Target, a DUF488 domain-containing protein: MFKIKRVYDTPSKDDGFRVLVDRIWPRGLSKETARIDLWLREIAPSAGLRKWFGHDPAKWPTFKTRYEKELDSKSALIEELLTLEKNYGIVTLVYGARDTEHNNAVVLKEYLETRKKGRSLNNCSSH

Starting nanobody (VHH): QVQLVESGGGLVQAGGSLTLSCVASGRTSSIDAMGWFRQAPGKEREFVAAILLKNGYTNYADSVKGRFTISRDDAKNTVYLQMNSLKPEETAVYYCAAMREISFSLLPEGYDYWGQGTQVTVSS

The site centres on a target loop running from Ile36 to Leu40, flanked by the helical residues Lys31, Arg41 and Glu42. The binder's CDR3 lies along this loop and hydrogen-bonds to the backbone of target Trp39. CDR2 covers a neighbouring patch of target Phe17, Leu38, Glu80 and Leu84, while Asp32 in CDR1 forms a salt bridge with target Lys31. Residues are numbered sequentially along each chain, not by an antibody scheme. All structures and binding outcomes here are computational predictions, and none comes from an assay.

Round 1 combines L52N, K54R, I102V and L106Y. Binder Leu52 rests on target Leu38, and binder Ile102 lies against target Asp37 while pairing backbones with Trp39. Binder Lys54 and Leu106 only graze target Glu32 and Glu42, respectively. Predicted affinity falls sharply from that of the starting design. The variant cannot be placed reliably on the target, so its contacts offer no explanation.

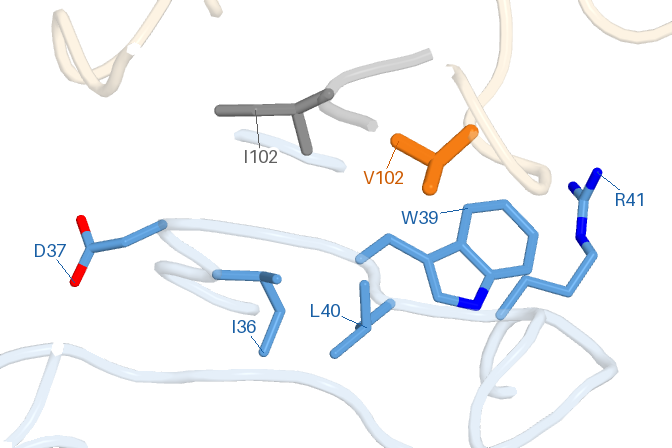
I102V laid onto the earlier pose near target Ile36, Asp37 and Trp39, with the old side chain gray, the new one orange and target residues blue. Dashes in these pictures mark polar contacts in a single prediction; some don't hold up in repeat predictions, and the text doesn't count them.

Round 2 makes I102P alone, replacing the isoleucine that touches target Asp37 and bonds to the Trp39 backbone. The mutation is expected to help, and this design becomes the running best. Proline keeps the backbone hydrogen bond but gives up the Asp37 contact, and binder Tyr57 stops packing against target Glu80. Since proline restricts the backbone, it may hold CDR3 in a shape suited to the target loop.

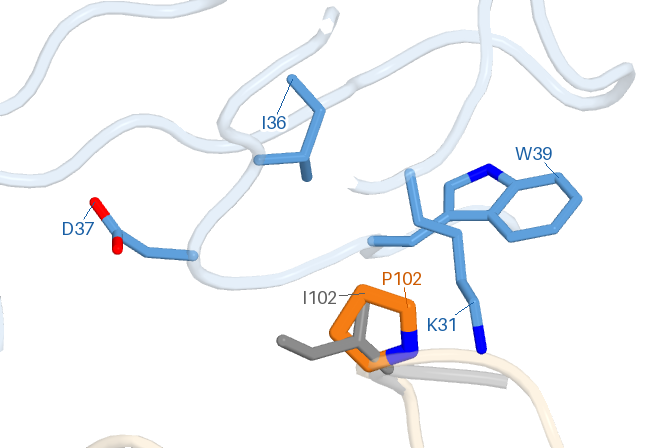
I102P beside target Lys31, Ile36, Asp37 and Trp39.

Round 3 brings K54R, E101D, F104P and L106T. Binder Glu101 lies on target Trp39, and binder Phe104 on target Leu38 and Leu40. Binder Leu106 brushes target Glu42, while binder Lys54 has no steady partner. Together the mutations are expected to hurt badly. Asp101 keeps the Trp39 contact and forms a salt bridge with target Arg41, Pro104 loses Leu40, and the other new side chains make little contact. Another proline could distort CDR3, but its effect is not isolated.

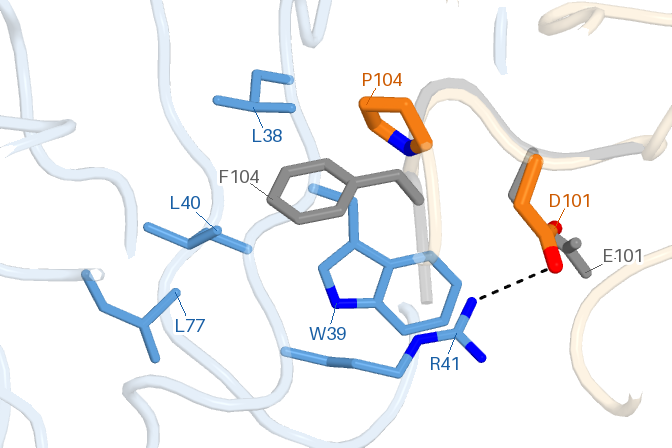
E101D and F104P with target Leu38, Trp39, Leu40 and Arg41.

Round 4 tries K54R, E101F, L106P and G110Y. Binder Glu101 touches target Trp39 and binder Leu106 skims target Glu42, whereas binder Lys54 and Gly110 make no lasting contact. Predicted affinity increases, and all four mutations join I102P in the running best. Phe101 reaches target Trp25 and Lys31 as well as Trp39, and Tyr110 settles against target Arg41. Binder Arg54 and Pro106 have no steady contacts. The new rings are plausible contributors, since aromatics pack well against tryptophan and long basic side chains, though the gain belongs to the set.

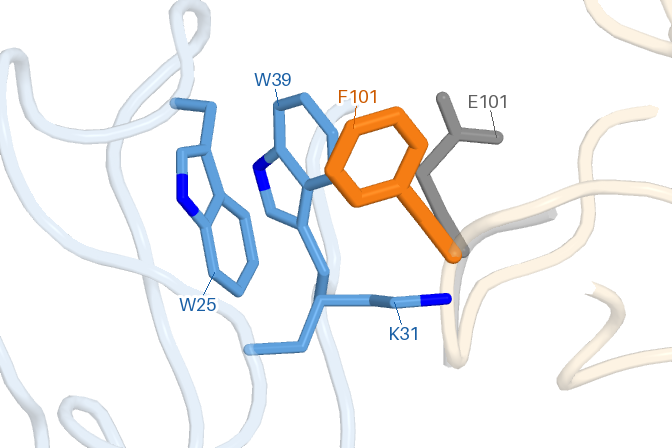
E101F among target Trp25, Lys31 and Trp39.

Round 5 tests R100K, where the binder's arginine hydrogen-bonds through its backbone to target Lys31. Predicted affinity is essentially unchanged, and the running best keeps arginine. Lysine makes the same bond, which probably explains the tolerance: a main-chain interaction can survive the exchange of one long, positive side chain for another.

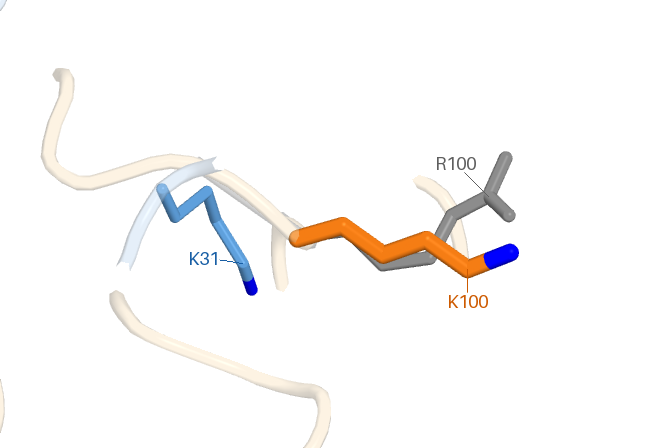
R100K next to target Lys31.

Round 6 makes F101L, changing the ring that contacts target Trp25, Lys31 and Trp39. This is expected to hurt considerably. Leucine still reaches the same residues, but binder Ser105 loses its hydrogen bond to target Glu42. Hydrophobicity alone seems insufficient here, perhaps because a branched side chain cannot match the broad, flat face that a ring offers the tryptophans.

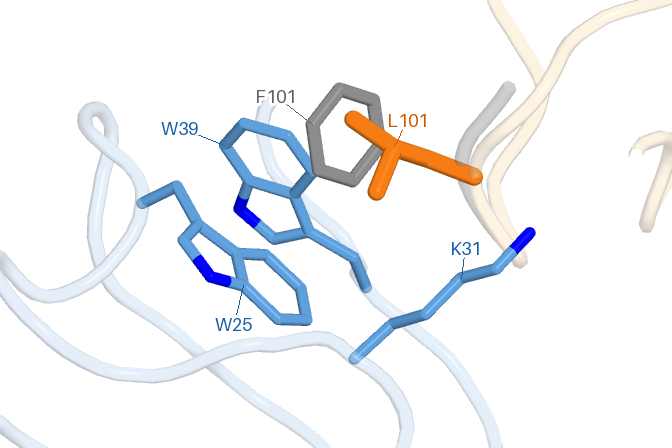
F101L with target Trp25, Lys31 and Trp39.

Round 7 introduces L107Y at a binder leucine with no steady hold on the target. The predicted effect is neutral, so leucine stays. Tyr107 does reach target Glu42, but this added contact apparently contributes too little to matter.

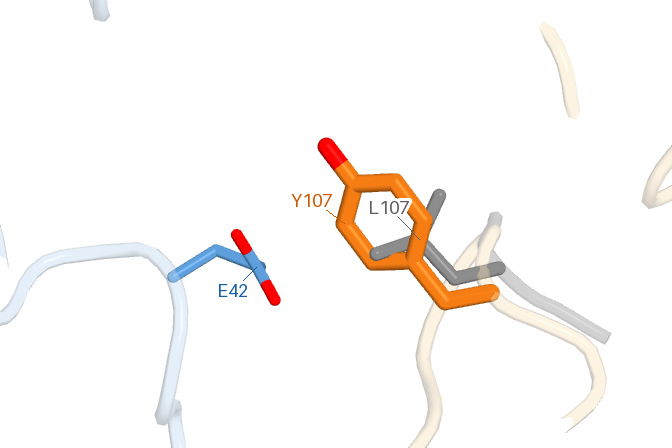
L107Y beside target Glu42.

In round 8, F101D replaces the phenylalanine lying against target Trp25, Lys31 and Trp39. Predicted affinity decreases steeply. Aspartate retains Trp39 and gains a salt bridge with target Arg41, but loses Trp25 and Lys31. Hydrogen bonds from binder Ser30 to target Lys31 and from binder Ser105 to target Glu42 also disappear. An ion pair probably cannot repay the lost aromatic packing.

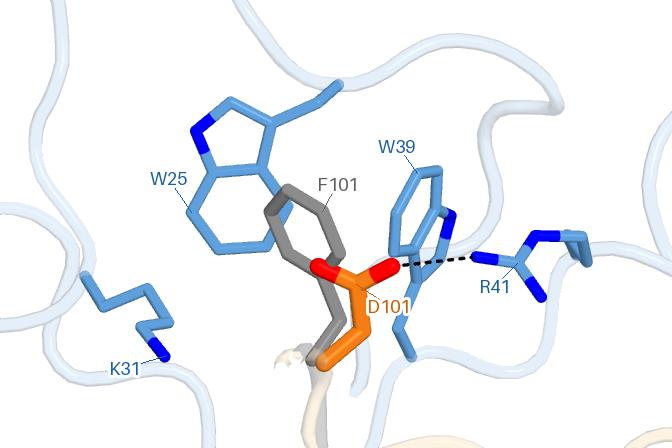
F101D with target Trp25, Lys31, Trp39 and Arg41.

Round 9 uses F101K to put a positive charge in place of the same ring, amid target Trp25, Lys31 and Trp39. A large loss of affinity is predicted. Lysine touches the tryptophans but not Lys31, and binder Asn59 and Arg100 lose their hydrogen bonds to target Glu80 and Lys31, respectively. A flexible chain is probably a poor substitute for a ring, and its charge may be unwelcome near target Lys31 and Arg41.

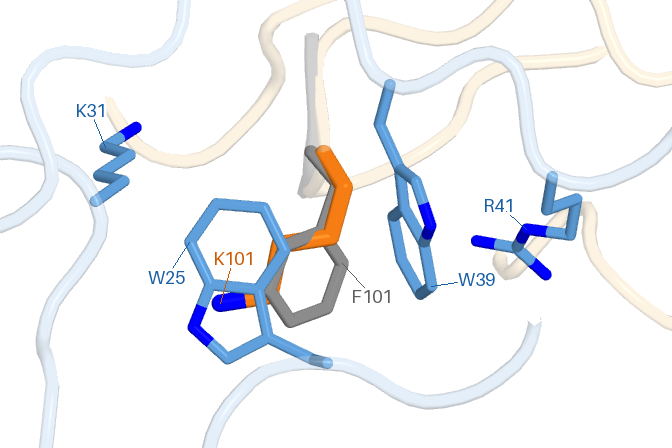
F101K amid target Trp25, Lys31, Trp39 and Arg41.

Round 10 groups Y57D, F101Y, S103D and Y110E. Binder Tyr57 covers target Leu38 and Leu84 and hydrogen-bonds to Glu80, while binder Phe101 meets target Trp25, Lys31 and Trp39. Binder Ser103 bonds to the target's Trp39 backbone, and binder Tyr110 leans on target Arg41. The combination is expected to hurt severely. No dependable pose emerges. Placing several acids near a partly hydrophobic, partly acidic surface may be costly, but no single mutation can be blamed.

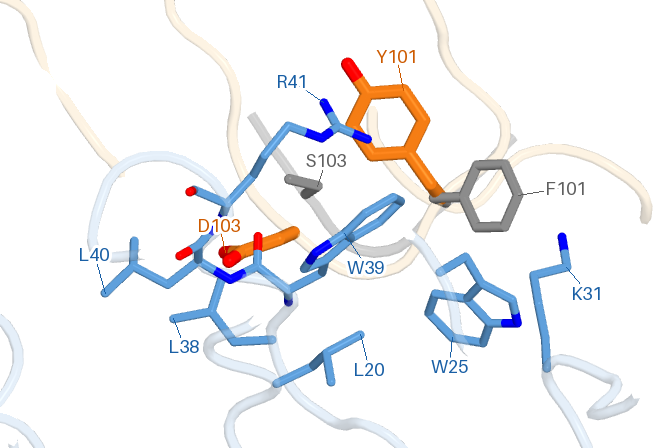
F101Y and S103D laid onto the earlier pose, near target Trp25, Lys31, Leu38, Trp39 and Arg41.

Round 11 applies N55I, F101M, L107N and Y110S. Binder Asn55 hydrogen-bonds to the backbone of target Asp37. The binder's Phe101 sits against target Trp25, Lys31 and Trp39, its Tyr110 touches target Arg41, and its Leu107 is free. Predicted affinity decreases. Ile55 trades the hydrogen bond for packing against target Phe17 and Asp37, Met101 keeps the ring's partners, and Ser110 scarcely reaches Arg41. Binder Arg54 gains a salt bridge with target Asp37. The lost rings and hydrogen bond may outweigh these additions.

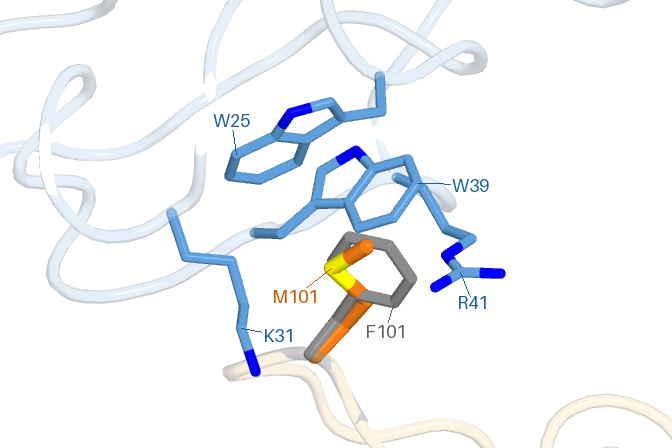
F101M with target Trp25, Lys31, Trp39 and Arg41.

Round 12 makes F104T at a binder phenylalanine that now rests only on target Leu38. Predicted affinity rises, and the mutation enters the running best. Threonine itself has no steady target contact. Elsewhere, binder Asn55 gains packing with target Phe17 and binder Pro106 with target Glu42, while binder Asn59 loses its bond to target Glu80 and binder Ser103 its packing with target Trp39. The smaller residue may let the loops settle better, though these mixed changes do not clearly explain the gain.

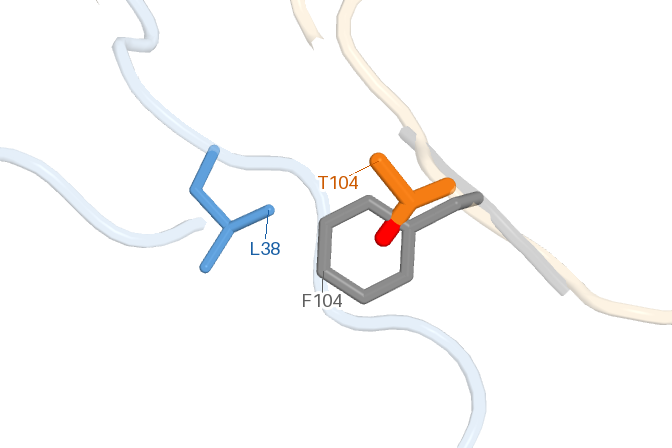
F104T near target Leu38.

Round 13 combines L52P, F101L, P102V and Y110A. Binder Leu52 contacts target Leu38, binder Phe101 target Trp25 and Trp39, and binder Tyr110 target Arg41. Binder Pro102 now touches target Ile36 besides pairing with the Trp39 backbone. Predicted affinity drops far below that of the running best. There is no trustworthy pose to inspect. F101L was already costly alone, and removing one proline while adding another may further upset the loops.

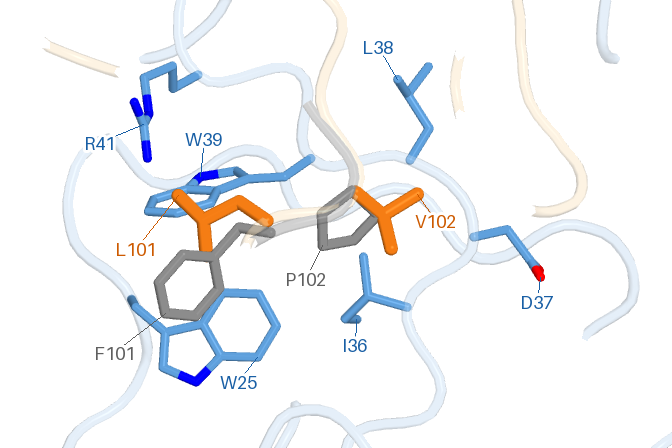
P102V and F101L laid onto the earlier pose, with target Trp25, Ile36, Asp37 and Trp39.

Round 14 tries S30E, D32Y, N55Y and F101W. Binder Ser30 and Asp32 hold target Lys31 by a backbone hydrogen bond and a salt bridge, respectively. Binder Asn55 meets target Phe17 and the Asp37 backbone, and binder Phe101 lies on target Trp25 and Trp39. The set is expected to hurt greatly. Tyr32 and Trp101 touch Lys31, and Tyr55 packs against and bonds to Asp37, but the hydrogen bond and salt bridge from CDR1 to Lys31 are gone. Binder Pro102 also leaves target Ile36. Lost polar pairing or added bulk could be responsible, so tryptophan at 101 cannot be judged separately.

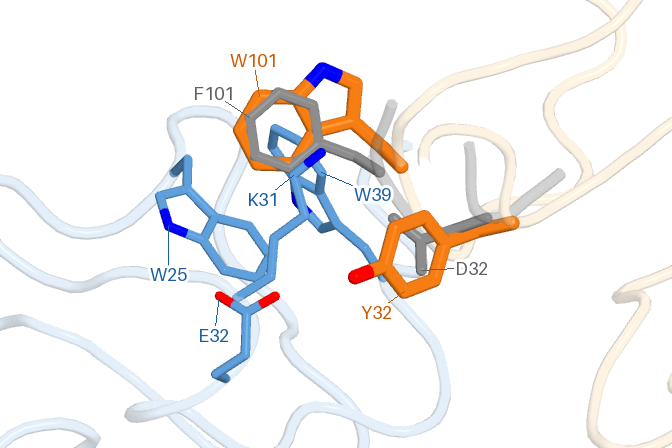
F101W and D32Y with target Trp25, Lys31, Glu32 and Trp39.

Round 15 brings R54E, Y57F, S105A and Y110W. Binder Arg54 now hydrogen-bonds to the backbone of target Ile36, and binder Ser105 to target Glu42. Binder Tyr57 covers target Leu38 and Leu84, and binder Tyr110 target Arg41. A steep decrease in predicted affinity follows. The nanobody shifts: Phe57 moves to target Leu40 and Leu77, Trp110 to target Trp25, Lys31 and Trp39, and Ala105 to Trp39, while Glu54 finds no partner. Binder Asn59 picks up target Glu42, but binder Ser30 and Asp32 release target Lys31. Removing hydrogen-bond donors while enlarging a ring may favor this less effective arrangement.

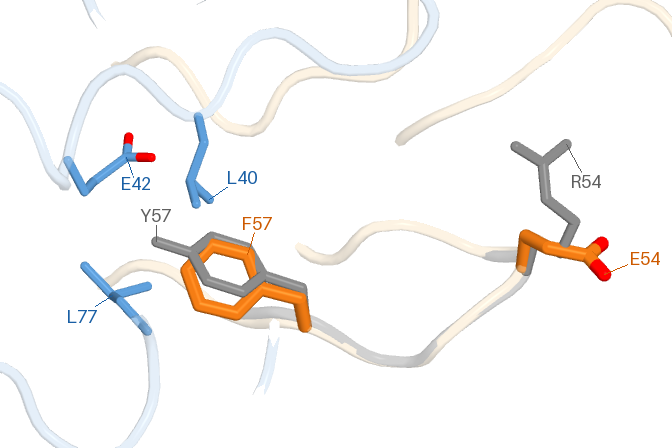
Y57F and R54E, with the old binder laid onto the new pose, near target Leu40, Glu42 and Leu77.

Round 16 tests F101P, replacing the ring on target Trp25 and Trp39. It is expected to hurt heavily, and the variant has no reliable placement. Proline removes the aromatic surface and, directly before binder Pro102, may also bend the backbone away from its pairing with the target.

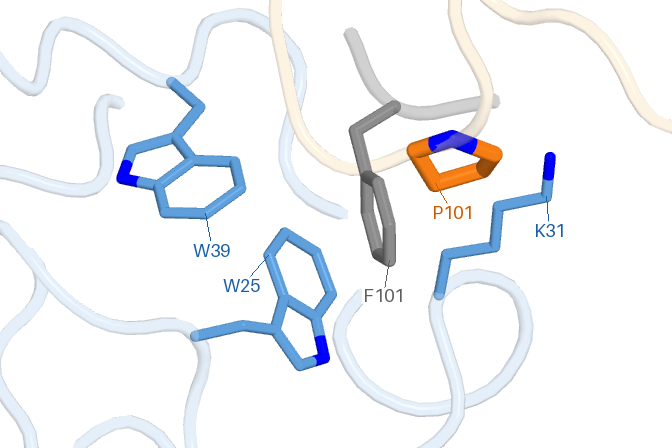
F101P laid onto the earlier pose beside target Trp25, Lys31 and Trp39.

Round 17 makes F101Y, adding a hydroxyl to the ring that contacts target Trp25 and Trp39. Predicted affinity holds about level, and the running best retains phenylalanine. Tyrosine keeps the tryptophan contacts and touches target Lys31, while binder Arg54 gains a salt bridge with target Asp37. Beside the leucine, aspartate, lysine and proline results, this suggests that the aromatic ring is the feature that matters.

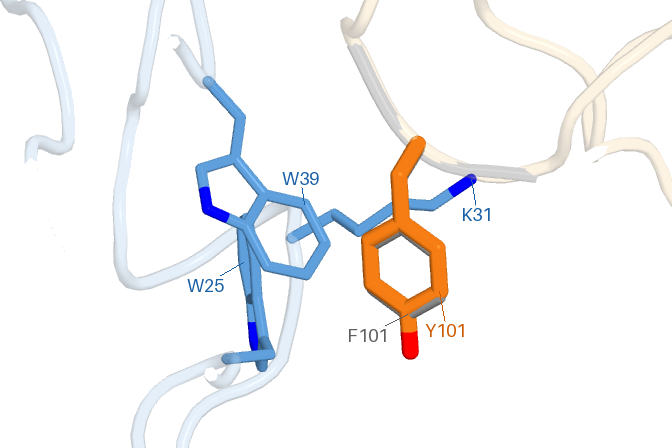
F101Y among target Trp25, Lys31 and Trp39.

Round 18 applies R54N, F101E, P106F and Y110D. Binder Arg54 bonds to the target's Ile36 backbone, and binder Phe101 lies on target Trp25 and Trp39. Binder Pro106 and Tyr110 rest on target Glu42 and Arg41, respectively. Predicted affinity decreases markedly. Asn54 has no steady contact, Glu101 keeps only Trp39, and Phe106 stays on Glu42, which loses its hydrogen bond from binder Ser105. Asp110 forms a salt bridge with Arg41, but as in round 8, pairing with that arginine seems not to compensate for lost ring packing.

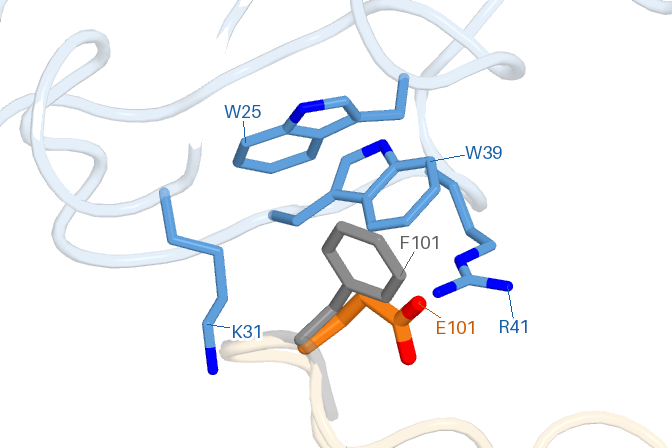
F101E with target Trp25, Lys31, Trp39 and Arg41.

The best design overall comes from round 12. It carries K54R, E101F, I102P, F104T, L106P and G110Y, and its predicted affinity is far higher than that of the starting nanobody.

Final sequence: QVQLVESGGGLVQAGGSLTLSCVASGRTSSIDAMGWFRQAPGKEREFVAAILLRNGYTNYADSVKGRFTISRDDAKNTVYLQMNSLKPEETAVYYCAAMRFPSTSPLPEYYDYWGQGTQVTVSS

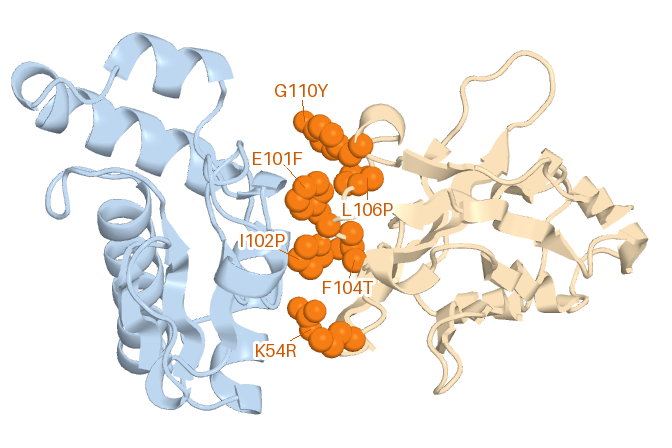
The whole final complex, with the target pale blue, the binder pale orange and side chains that differ from the start as orange spheres.

The predictions favor a binder whose CDR3 lays phenylalanine or tyrosine at position 101 against target Trp25 and Trp39, followed by a proline at 102 that touches target Ile36 and pairs with the Trp39 backbone. They prefer threonine to phenylalanine at binder position 104. Single mutations support each of these choices, and also show that lysine at 100 and tyrosine at 107 are tolerated without predicted benefit. Binder Tyr110 on target Arg41, binder Pro106 on target Glu42 and binder Arg54 at the target's Ile36 backbone are favored only as part of a group.

Around this core, the preferred model holds target Lys31 with an acid at binder position 32 and the backbones of positions 30 and 100. It covers target Leu38 and Leu84 with the hydrophobic surfaces of binder Leu52 and Tyr57, and uses small polar residues, binder Asn55 and Ser105, to bond to the target's Asp37 backbone and Glu42. These side chains were never varied alone, so their roles are less certain. The predictions argue against replacing the ring at 101 with a charged or aliphatic residue or proline, against trading aromatic packing for a salt bridge to target Arg41, and against combinations that strip away the polar contacts to target Lys31.